A nanobody against a bacterial cytochrome c

A phenylalanine ends the chain of this cytochrome c from an uncultured Thiotrichaceae bacterium, offering a binder an aromatic ring beside a terminal backbone rich in oxygen. The site around it includes a strand, a loop and an acidic stretch of helix. All structures described here were computed, and every effect on binding should be read as a prediction drawn from them, not a measurement.

Target sequence: MMKIWKILLATLLLLPGYAGAESEPATNEENEAMTISLDSPYDFDETVQTLRSVIEAHNFRTFPDRFLEQGLIDELSVNQRQLSIRFCNFNKLYEALKMEPRLGVLLPCAITVMENEDGDVKLVTANIKAMSRLFDNDQISDLMTELQDSYEAILEEVTF

Starting nanobody sequence: QVQLVESGGGLVQAGGSLRLSCAASGSTSGIYTMGWYRQAPGKQREVVATSSRSGSTRYADSVKGRFTISRDNDKNTVDLQMNNLKPEDTADYYCRASKLLPSGTSDTYWGQGTQVTVSS

Predicted starting complex, target first:
């Protein structure tokens, strides 16, 4: 089921008119990334607040907070902040799971906001379109593209 | 690598106008935001205006109604039209761009800056 992925990698590697000059960076060009990370120009609290609003403006519902992230702060006094916001559109989720039940390992999506020790803020999410190709199921292709486009639009709207 | 080059700064009287331009060159595929930042002496760098790839814009409250950002995705340029300039707009103005790489990570680039001085 990874054959299409590997063929694309091999095809890119087989066009090395100047193979000696570019051999090592080829992995960055050949692989469709499994995660997407954008820099936020805003601080952590503002980024999280904006992210929640943009998610809801895109007709997704966020899940209630809990849990692991708050526990890490409370128990360990960690200076670096990290929060995963989980969200879904339930109609699209049911549609996806009916077509491909194995999508349950990828859905519902989360966007993680994290702040490093220098105060840099990033947002990270899975590339569900790329990951879903592992199932080799053409029925989900259009829906996964639509969902991934929505997630990337959310990320860009939050970070511009 | 993306290189950003600003132009259009200078000295202007209060109430006047300037147009800043920023051109991105190099490997510009994947730029998802371009914008303008400024830093006055002794102050932190602050966002002035940003433009998304789809043409959405965002402005600092202090410049709304006076400044207009415009972006040309074909030329990889972002311009800032600054009208009704005030002495408090005096700062170094920097172009910023962020790019999503094929690896899924992003890079942020800054220009060298262009000085804007608004005299009373």
């Amino acid at each position: 089921m990874m054959k299409i992925w590997k063929i694309l990698l091999a095809t890119l590697l087989l066009l090395p008119g100047y193979a000696g000059a570019e051999s090592e960076p080829a992995t960055n060009e050949e692989n469709e990334a499994m995660t997407i990370s954008l820099d936020s120009p805003y601080d952590f609290d503002e980024t999280v607040q904006t992210l929640r609003s943009v998610i809801e403006a895109h007709n997704f519902r966020t899940f209630p907070d809990r849990f692991l992230e708050q526990g890490l702060i409370d128990e360990l006094s960690v200076n670096q902040r990290q929060l995963s916001i989980r969200f879904c559109n339930f109609n699209k989720l049911y549609e996806a799971l009916k077509m491909e039940p194995r999508l349950g390992v990828l859905l519902p999506c989360a966007i993680t906001v994290m702040e490093n020790e220098d105060g840099d803020v990033k947002l990270v999410t899975a590339n569900i379109k790329a990951m879903s190709r592992l199932f080799d199921n053409d029925q989900i292709s259009d829906l996964m593209t639509e969902l991934q486009d929505s997630y990337e639009a959310i990320l860009e709207e939050v970070t511009f | 690598q993306v290189q950003l080059v600003e132009s259009g700064g200078g000295l202007v009287q209060a109430g006047g106008s300037l147009r800043l331009s920023c051109a991105a060159s190099g490997s510009t595929s994947g730029i998802y935001t371009m914008g303008w930042y400024r830093q006055a002496p002794g102050k932190q760098r602050e966002v002035v205006a940003t433009s998304s790839r789809s043409g959405s814009t965002r402005y600092a409250d202090s410049v709304k109604g006076r400044f207009t950002i415009s972006r040309d995705n074909d030329k990889n340029t972002v311009d800032l039209q600054m009208n009704n300039l005030k002495p408090e707009d005096t700062a170094d103005y920097y172009c910023r761009a962020s790019k999503l790489l094929p690896s899924g990570t992003s890079d942020t680039y800054w220009g060298q800056g262009t000085q804007v001085t608004v005299s009373s």

Residues are numbered sequentially along each chain, not by an antibody scheme. At the start, the nanobody's T33, T50, S52, S56 and R58 surrounded that phenylalanine, target F160. CDR3 ran alongside the target strand at I36 to D39, and CDR1 reached the same strand through Y32. Each variant was made from the running best and compared with it.

The first substitution was S106Y in CDR3. The serine had paired its backbone with that of target S37 and also hydrogen bonded to D39. The change was predicted to be very harmful, and the serine stayed. The tyrosine variant could not be placed reliably on the target, perhaps because a ring does not fit where the two backbones run so close.

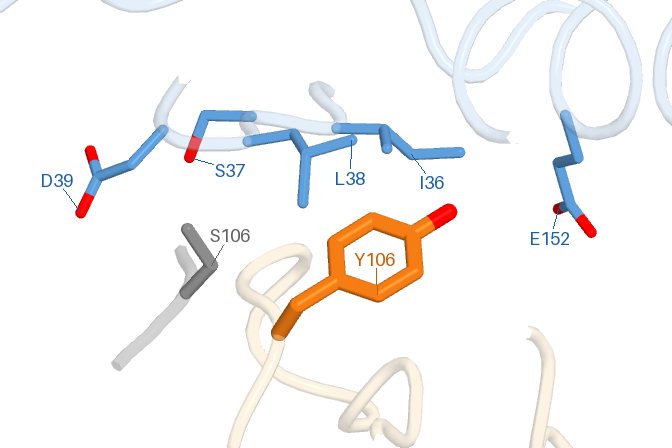
S106Y, with the old side chain in gray, the new one in orange and target I36, S37, L38, D39 and E152 in blue. Here and below, any dashes link polar atoms that lie close in one sampled model; the text follows the consensus of the predictions, so the two can differ.

T57S removed a methyl group from a CDR2 residue that only grazed target F160. This was expected to help, and the variant became the running best. Serine was just as peripheral, but binder T50 gained a hydrogen bond to the F160 backbone, while binder S106 settled against target L38 and lost its bond to the D39 backbone. Any benefit was probably indirect.

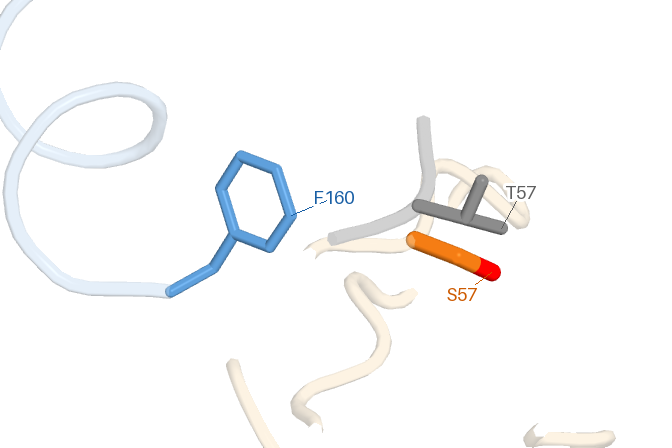
T57S beside target F160.

In CDR3, L100Y replaced a leucine that rested against target I36 and L38. Tyrosine was expected to hurt badly and was dropped. It touched the same residues, and elsewhere binder R58 met target Y42 and binder S106 regained its bond to the D39 backbone. These contacts do not explain the loss.

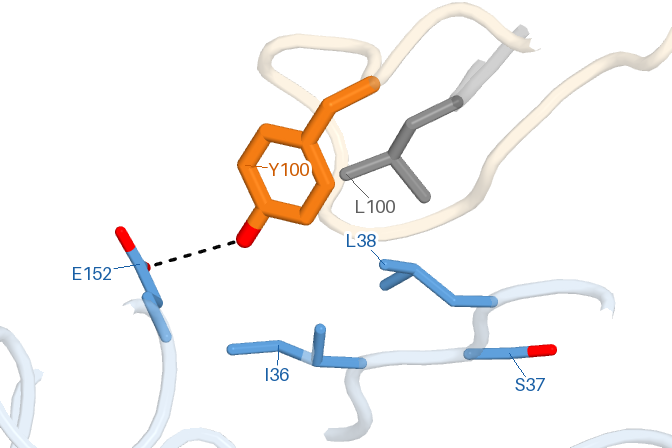
L100Y with target I36, S37, L38 and E152.

The next variant combined L100R with T105D, exchanging that same leucine and a CDR3 threonine that brushed target S37. The pair was predicted to be helpful, and both joined T57S in the running best. R100 gave up target I36, kept L38 and formed salt bridges with E152 and E156, while D105 formed one with target K122. Binder S106 also gained hydrogen bonds to target D39. Matching charges on either side of the strand probably accounted for the gain, though neither substitution was tested alone.

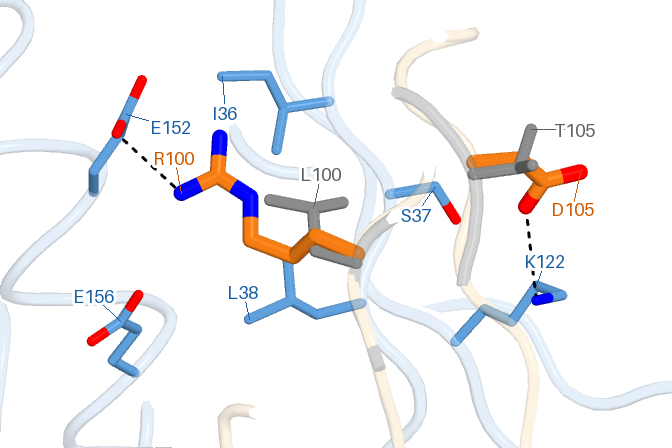
L100R and T105D among target I36, S37, L38, K122, E152 and E156.

T50G removed a CDR2 side chain that lay against target F160 and hydrogen bonded to its backbone and to target Y42. The substitution was predicted to be strongly harmful. Glycine made neither bond and scarcely reached F160. Threonine, which was retained, seems to suit this spot by offering both a hydroxyl and a small nonpolar surface.

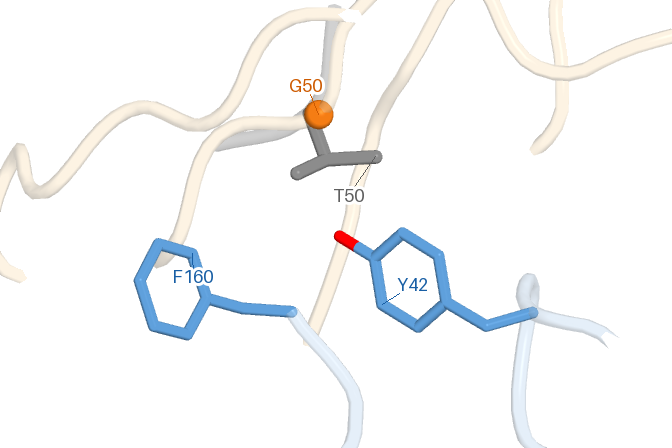
T50G with target Y42 and F160.

P102F altered a CDR3 proline in only marginal contact with target N31 and A33. It was expected to hurt, so the proline remained. Phenylalanine engaged those residues no more closely. The contacts give no clear reason, although proline may have helped hold the loop's shape.

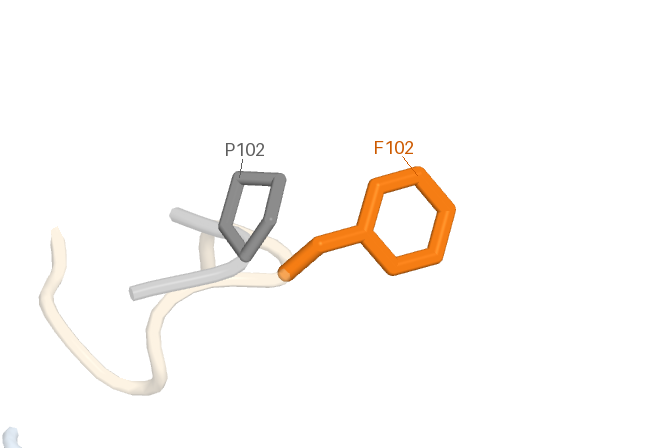
P102F, with no target residue near enough to be drawn.

S106E returned to the serine beside the strand, which now touched target L38 and hydrogen bonded to S37, D39 and K122. Glutamate was expected to hurt severely, and the variant had no dependable bound arrangement. As with tyrosine, excess size was a plausible cause, here perhaps compounded by a negative charge next to target D39.

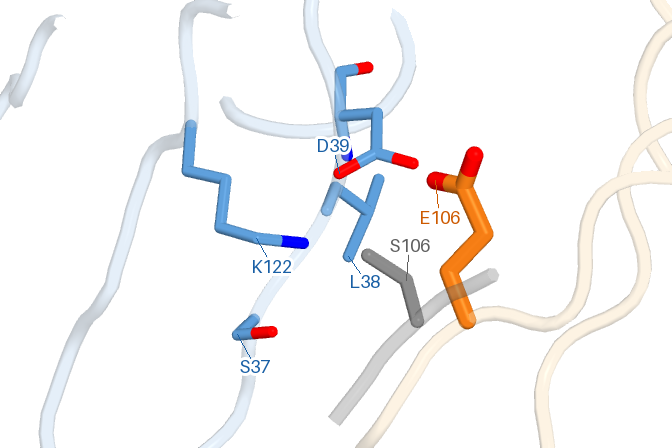
S106E with target S37, L38, D39 and K122.

In CDR1, T33D changed a threonine that leaned on target F160. The variant was predicted to be harmful and was set aside. Aspartate still touched F160, and binder R53 gained a salt bridge with target E156, but binder S106 lost contact with target L38. A carboxylate probably paid a price for shedding water beside a nonpolar ring.

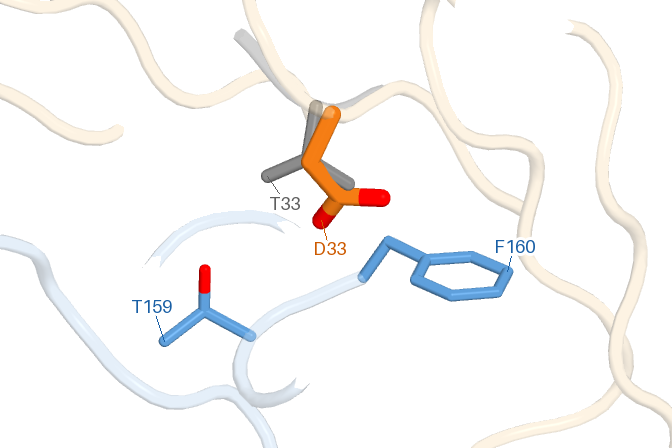
T33D beside target T159 and F160.

Y32H replaced the neighbouring tyrosine, which covered target L38 and hydrogen bonded to the D39 backbone. Histidine was predicted to be very harmful. It kept the L38 contact but not the bond, and binder S106 also lost a bond to D39, although binder D105 gained one to target S37. The shorter side chain apparently could not do both of the tyrosine's jobs.

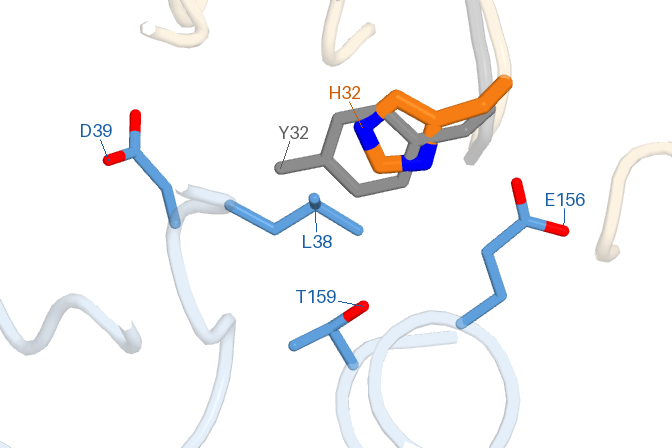
Y32H with target L38, D39, E156 and T159.

Y32M put a flexible, nonpolar chain in place of that same tyrosine at target L38 and D39. This too was expected to hurt greatly. Methionine touched L38 but made no bond to D39. Binder R53 and D105 gained polar contacts, while T50, R100 and S106 lost contacts with target F160, L38 and D39, respectively. Nonpolar contact alone seemed insufficient here, and the tyrosine stayed.

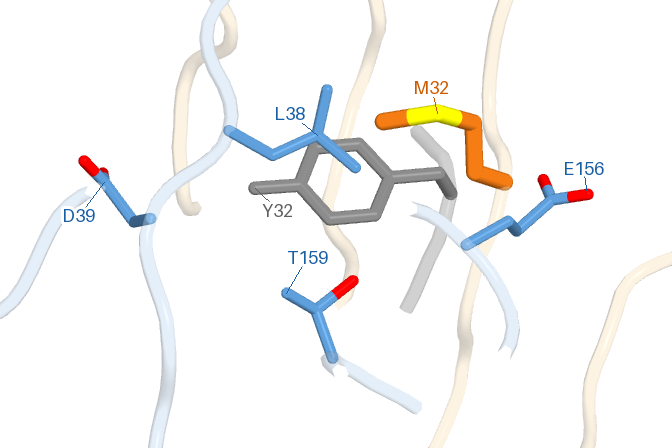
Y32M with target L38, D39, E156 and T159.

G104L added a side chain to a CDR3 glycine whose backbone paired with target S37. It was predicted to be harmless but no improvement, leaving the running best unchanged. Leucine lay against target I36 and E152, and the backbone pairing disappeared. Binder S106 lost bonds to target S37 and D39, and binder Y32 switched its hydrogen bond from D39 to target T159. The new contacts appeared roughly to repay the lost ones.

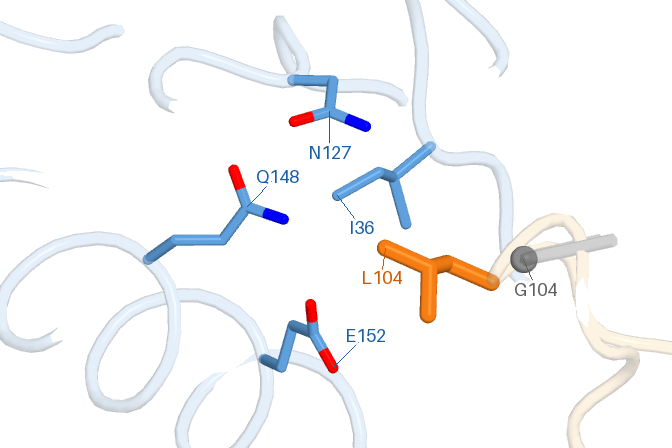
G104L with target I36, N127, Q148 and E152, the old binder laid onto the new pose.

Y32R exchanged the tyrosine at target L38 and the D39 backbone for a long, positively charged residue. It was predicted to be highly harmful, and the model settled on no trustworthy placement. Arginine can donate hydrogen bonds, but presumably could not stand in for a rigid ring tipped with a hydroxyl.

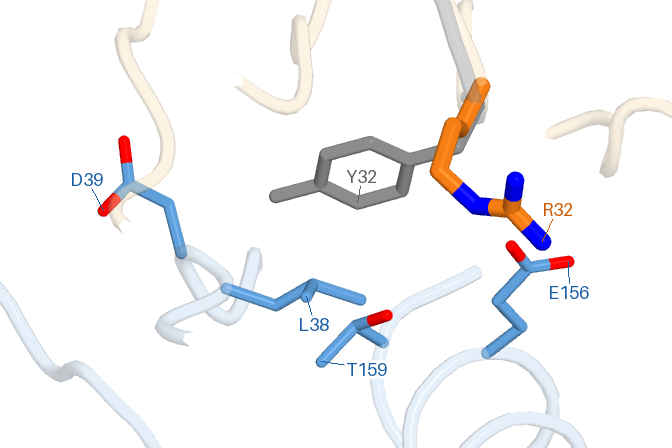
Y32R laid onto the earlier design's pose, with target L38, D39, E156 and T159.

Y32W and D105S together changed that tyrosine and the aspartate paired with target K122. The combination was expected to hurt a great deal. Tryptophan reached target L38, L155 and E156 but made no bond to the D39 backbone. S105 lost the salt bridge and merely skimmed target S37, and binder S106 lost a bond to D39. Either substitution could have been responsible.

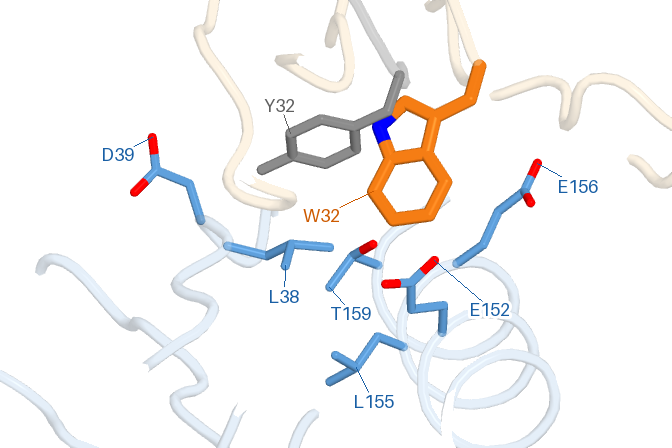
Y32W among target L38, D39, E152, L155, E156 and T159.

In CDR2, S57T restored the threonine at the fringe of target F160, while R58Y replaced an arginine that flanked F160 and hydrogen bonded to its backbone. This pair was predicted to be very harmful, and no reliable complex emerged. Arginine may suit the negatively charged chain end better than tyrosine does, but the variant also undid an earlier gain, so the effects could not be separated.

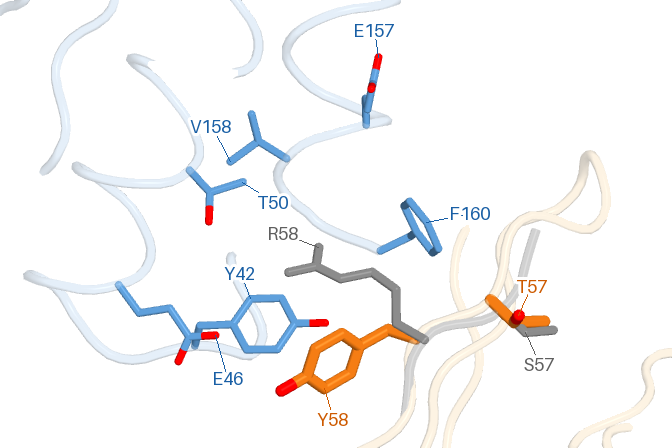
S57T and R58Y laid onto the earlier design's pose, with the target's Y42, E46, T50, E157, V158 and F160.

R53S and G104R changed a CDR2 arginine then in slight contact with target E156 and the glycine paired with target S37. Together they were expected to hurt substantially. S53 made no lasting contact. R104 kept the backbone pairing, touched target I36 and formed a salt bridge with E152, yet binder Y32 and S106 lost hydrogen bonds to the strand. Those losses may have mattered, but the same bonds were lost harmlessly with G104L, so removing R53 may also have contributed.

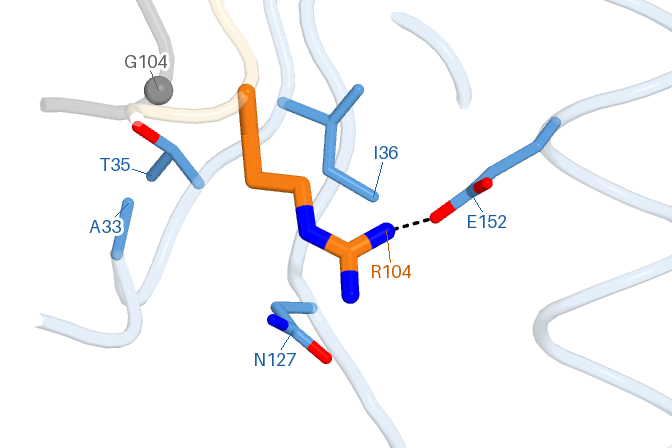
G104R with target A33, T35, I36, N127 and E152.

R96K, at the base of CDR3, kept the charge of an arginine that rested on target P41. It was predicted to be harmful and was not carried forward. Lysine hardly reached the proline, suggesting that arginine's length or flat end mattered beyond its charge.

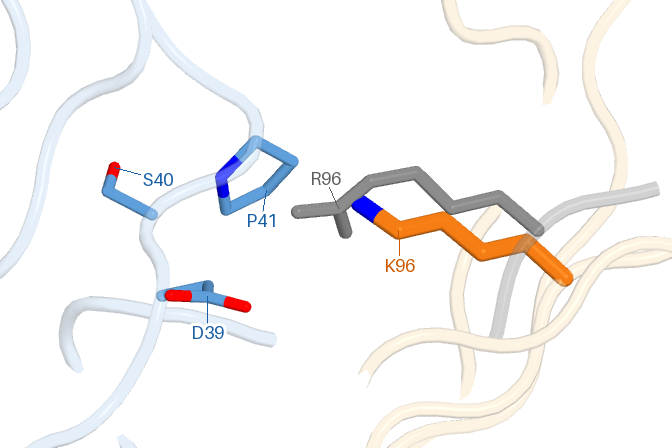
R96K with target D39, S40 and P41.

T33M revisited the CDR1 threonine that leaned on target F160. Methionine was expected to help, and it entered the running best. It kept the F160 contact and extended to target P41, while binder R53 gained a salt bridge with target E156 and binder S106 a hydrogen bond to target K122. Taken with T33D, this suggested that the space between the two rings suits a longer, nonpolar side chain.

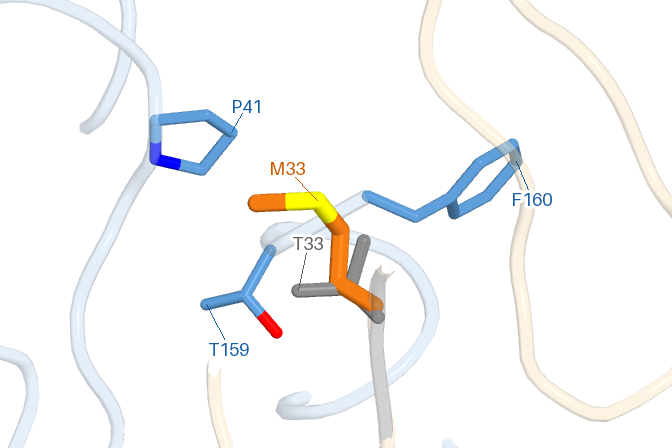
T33M with target P41, T159 and F160.

The best design overall carried T33M, T57S, L100R and T105D. It was predicted to be far better than the starting nanobody, and its interface was modelled with confidence.

Final nanobody sequence: QVQLVESGGGLVQAGGSLRLSCAASGSTSGIYMMGWYRQAPGKQREVVATSSRSGSSRYADSVKGRFTISRDNDKNTVDLQMNNLKPEDTADYYCRASKRLPSGDSDTYWGQGTQVTVSS

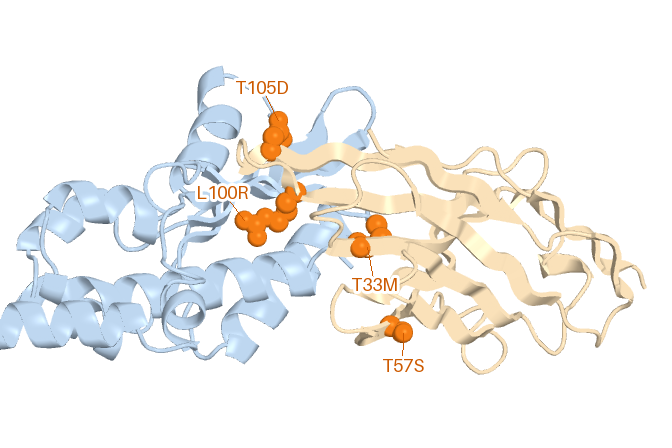
The whole final complex, with the target in pale blue, the binder in pale orange and the side chains that differ from the start as orange spheres.

The predictions favored a binder that enclosed target F160 while hydrogen bonding to its backbone. That meant nonpolar methionine at binder position 33 and threonine at 50, alongside serine at 57 and arginine at 58. Along the target strand, they favored a small serine at binder position 106 and tyrosine at 32, which combined contact with target L38 and a bond to the D39 backbone. Arginine at 100 and aspartate at 105 were favored as a pair, the former facing target E152 and E156 and the latter K122. Position 104 accepted leucine without benefit.

The predictions argued against large side chains at binder position 106, an acid at 33, glycine at 50, aromatic replacements at 100 and 102, lysine for arginine at 96, and every replacement tried for Y32. New contacts did not by themselves improve predicted binding, and the favored variants added theirs while keeping both the enclosure of target F160 and the backbone pairing with target S37.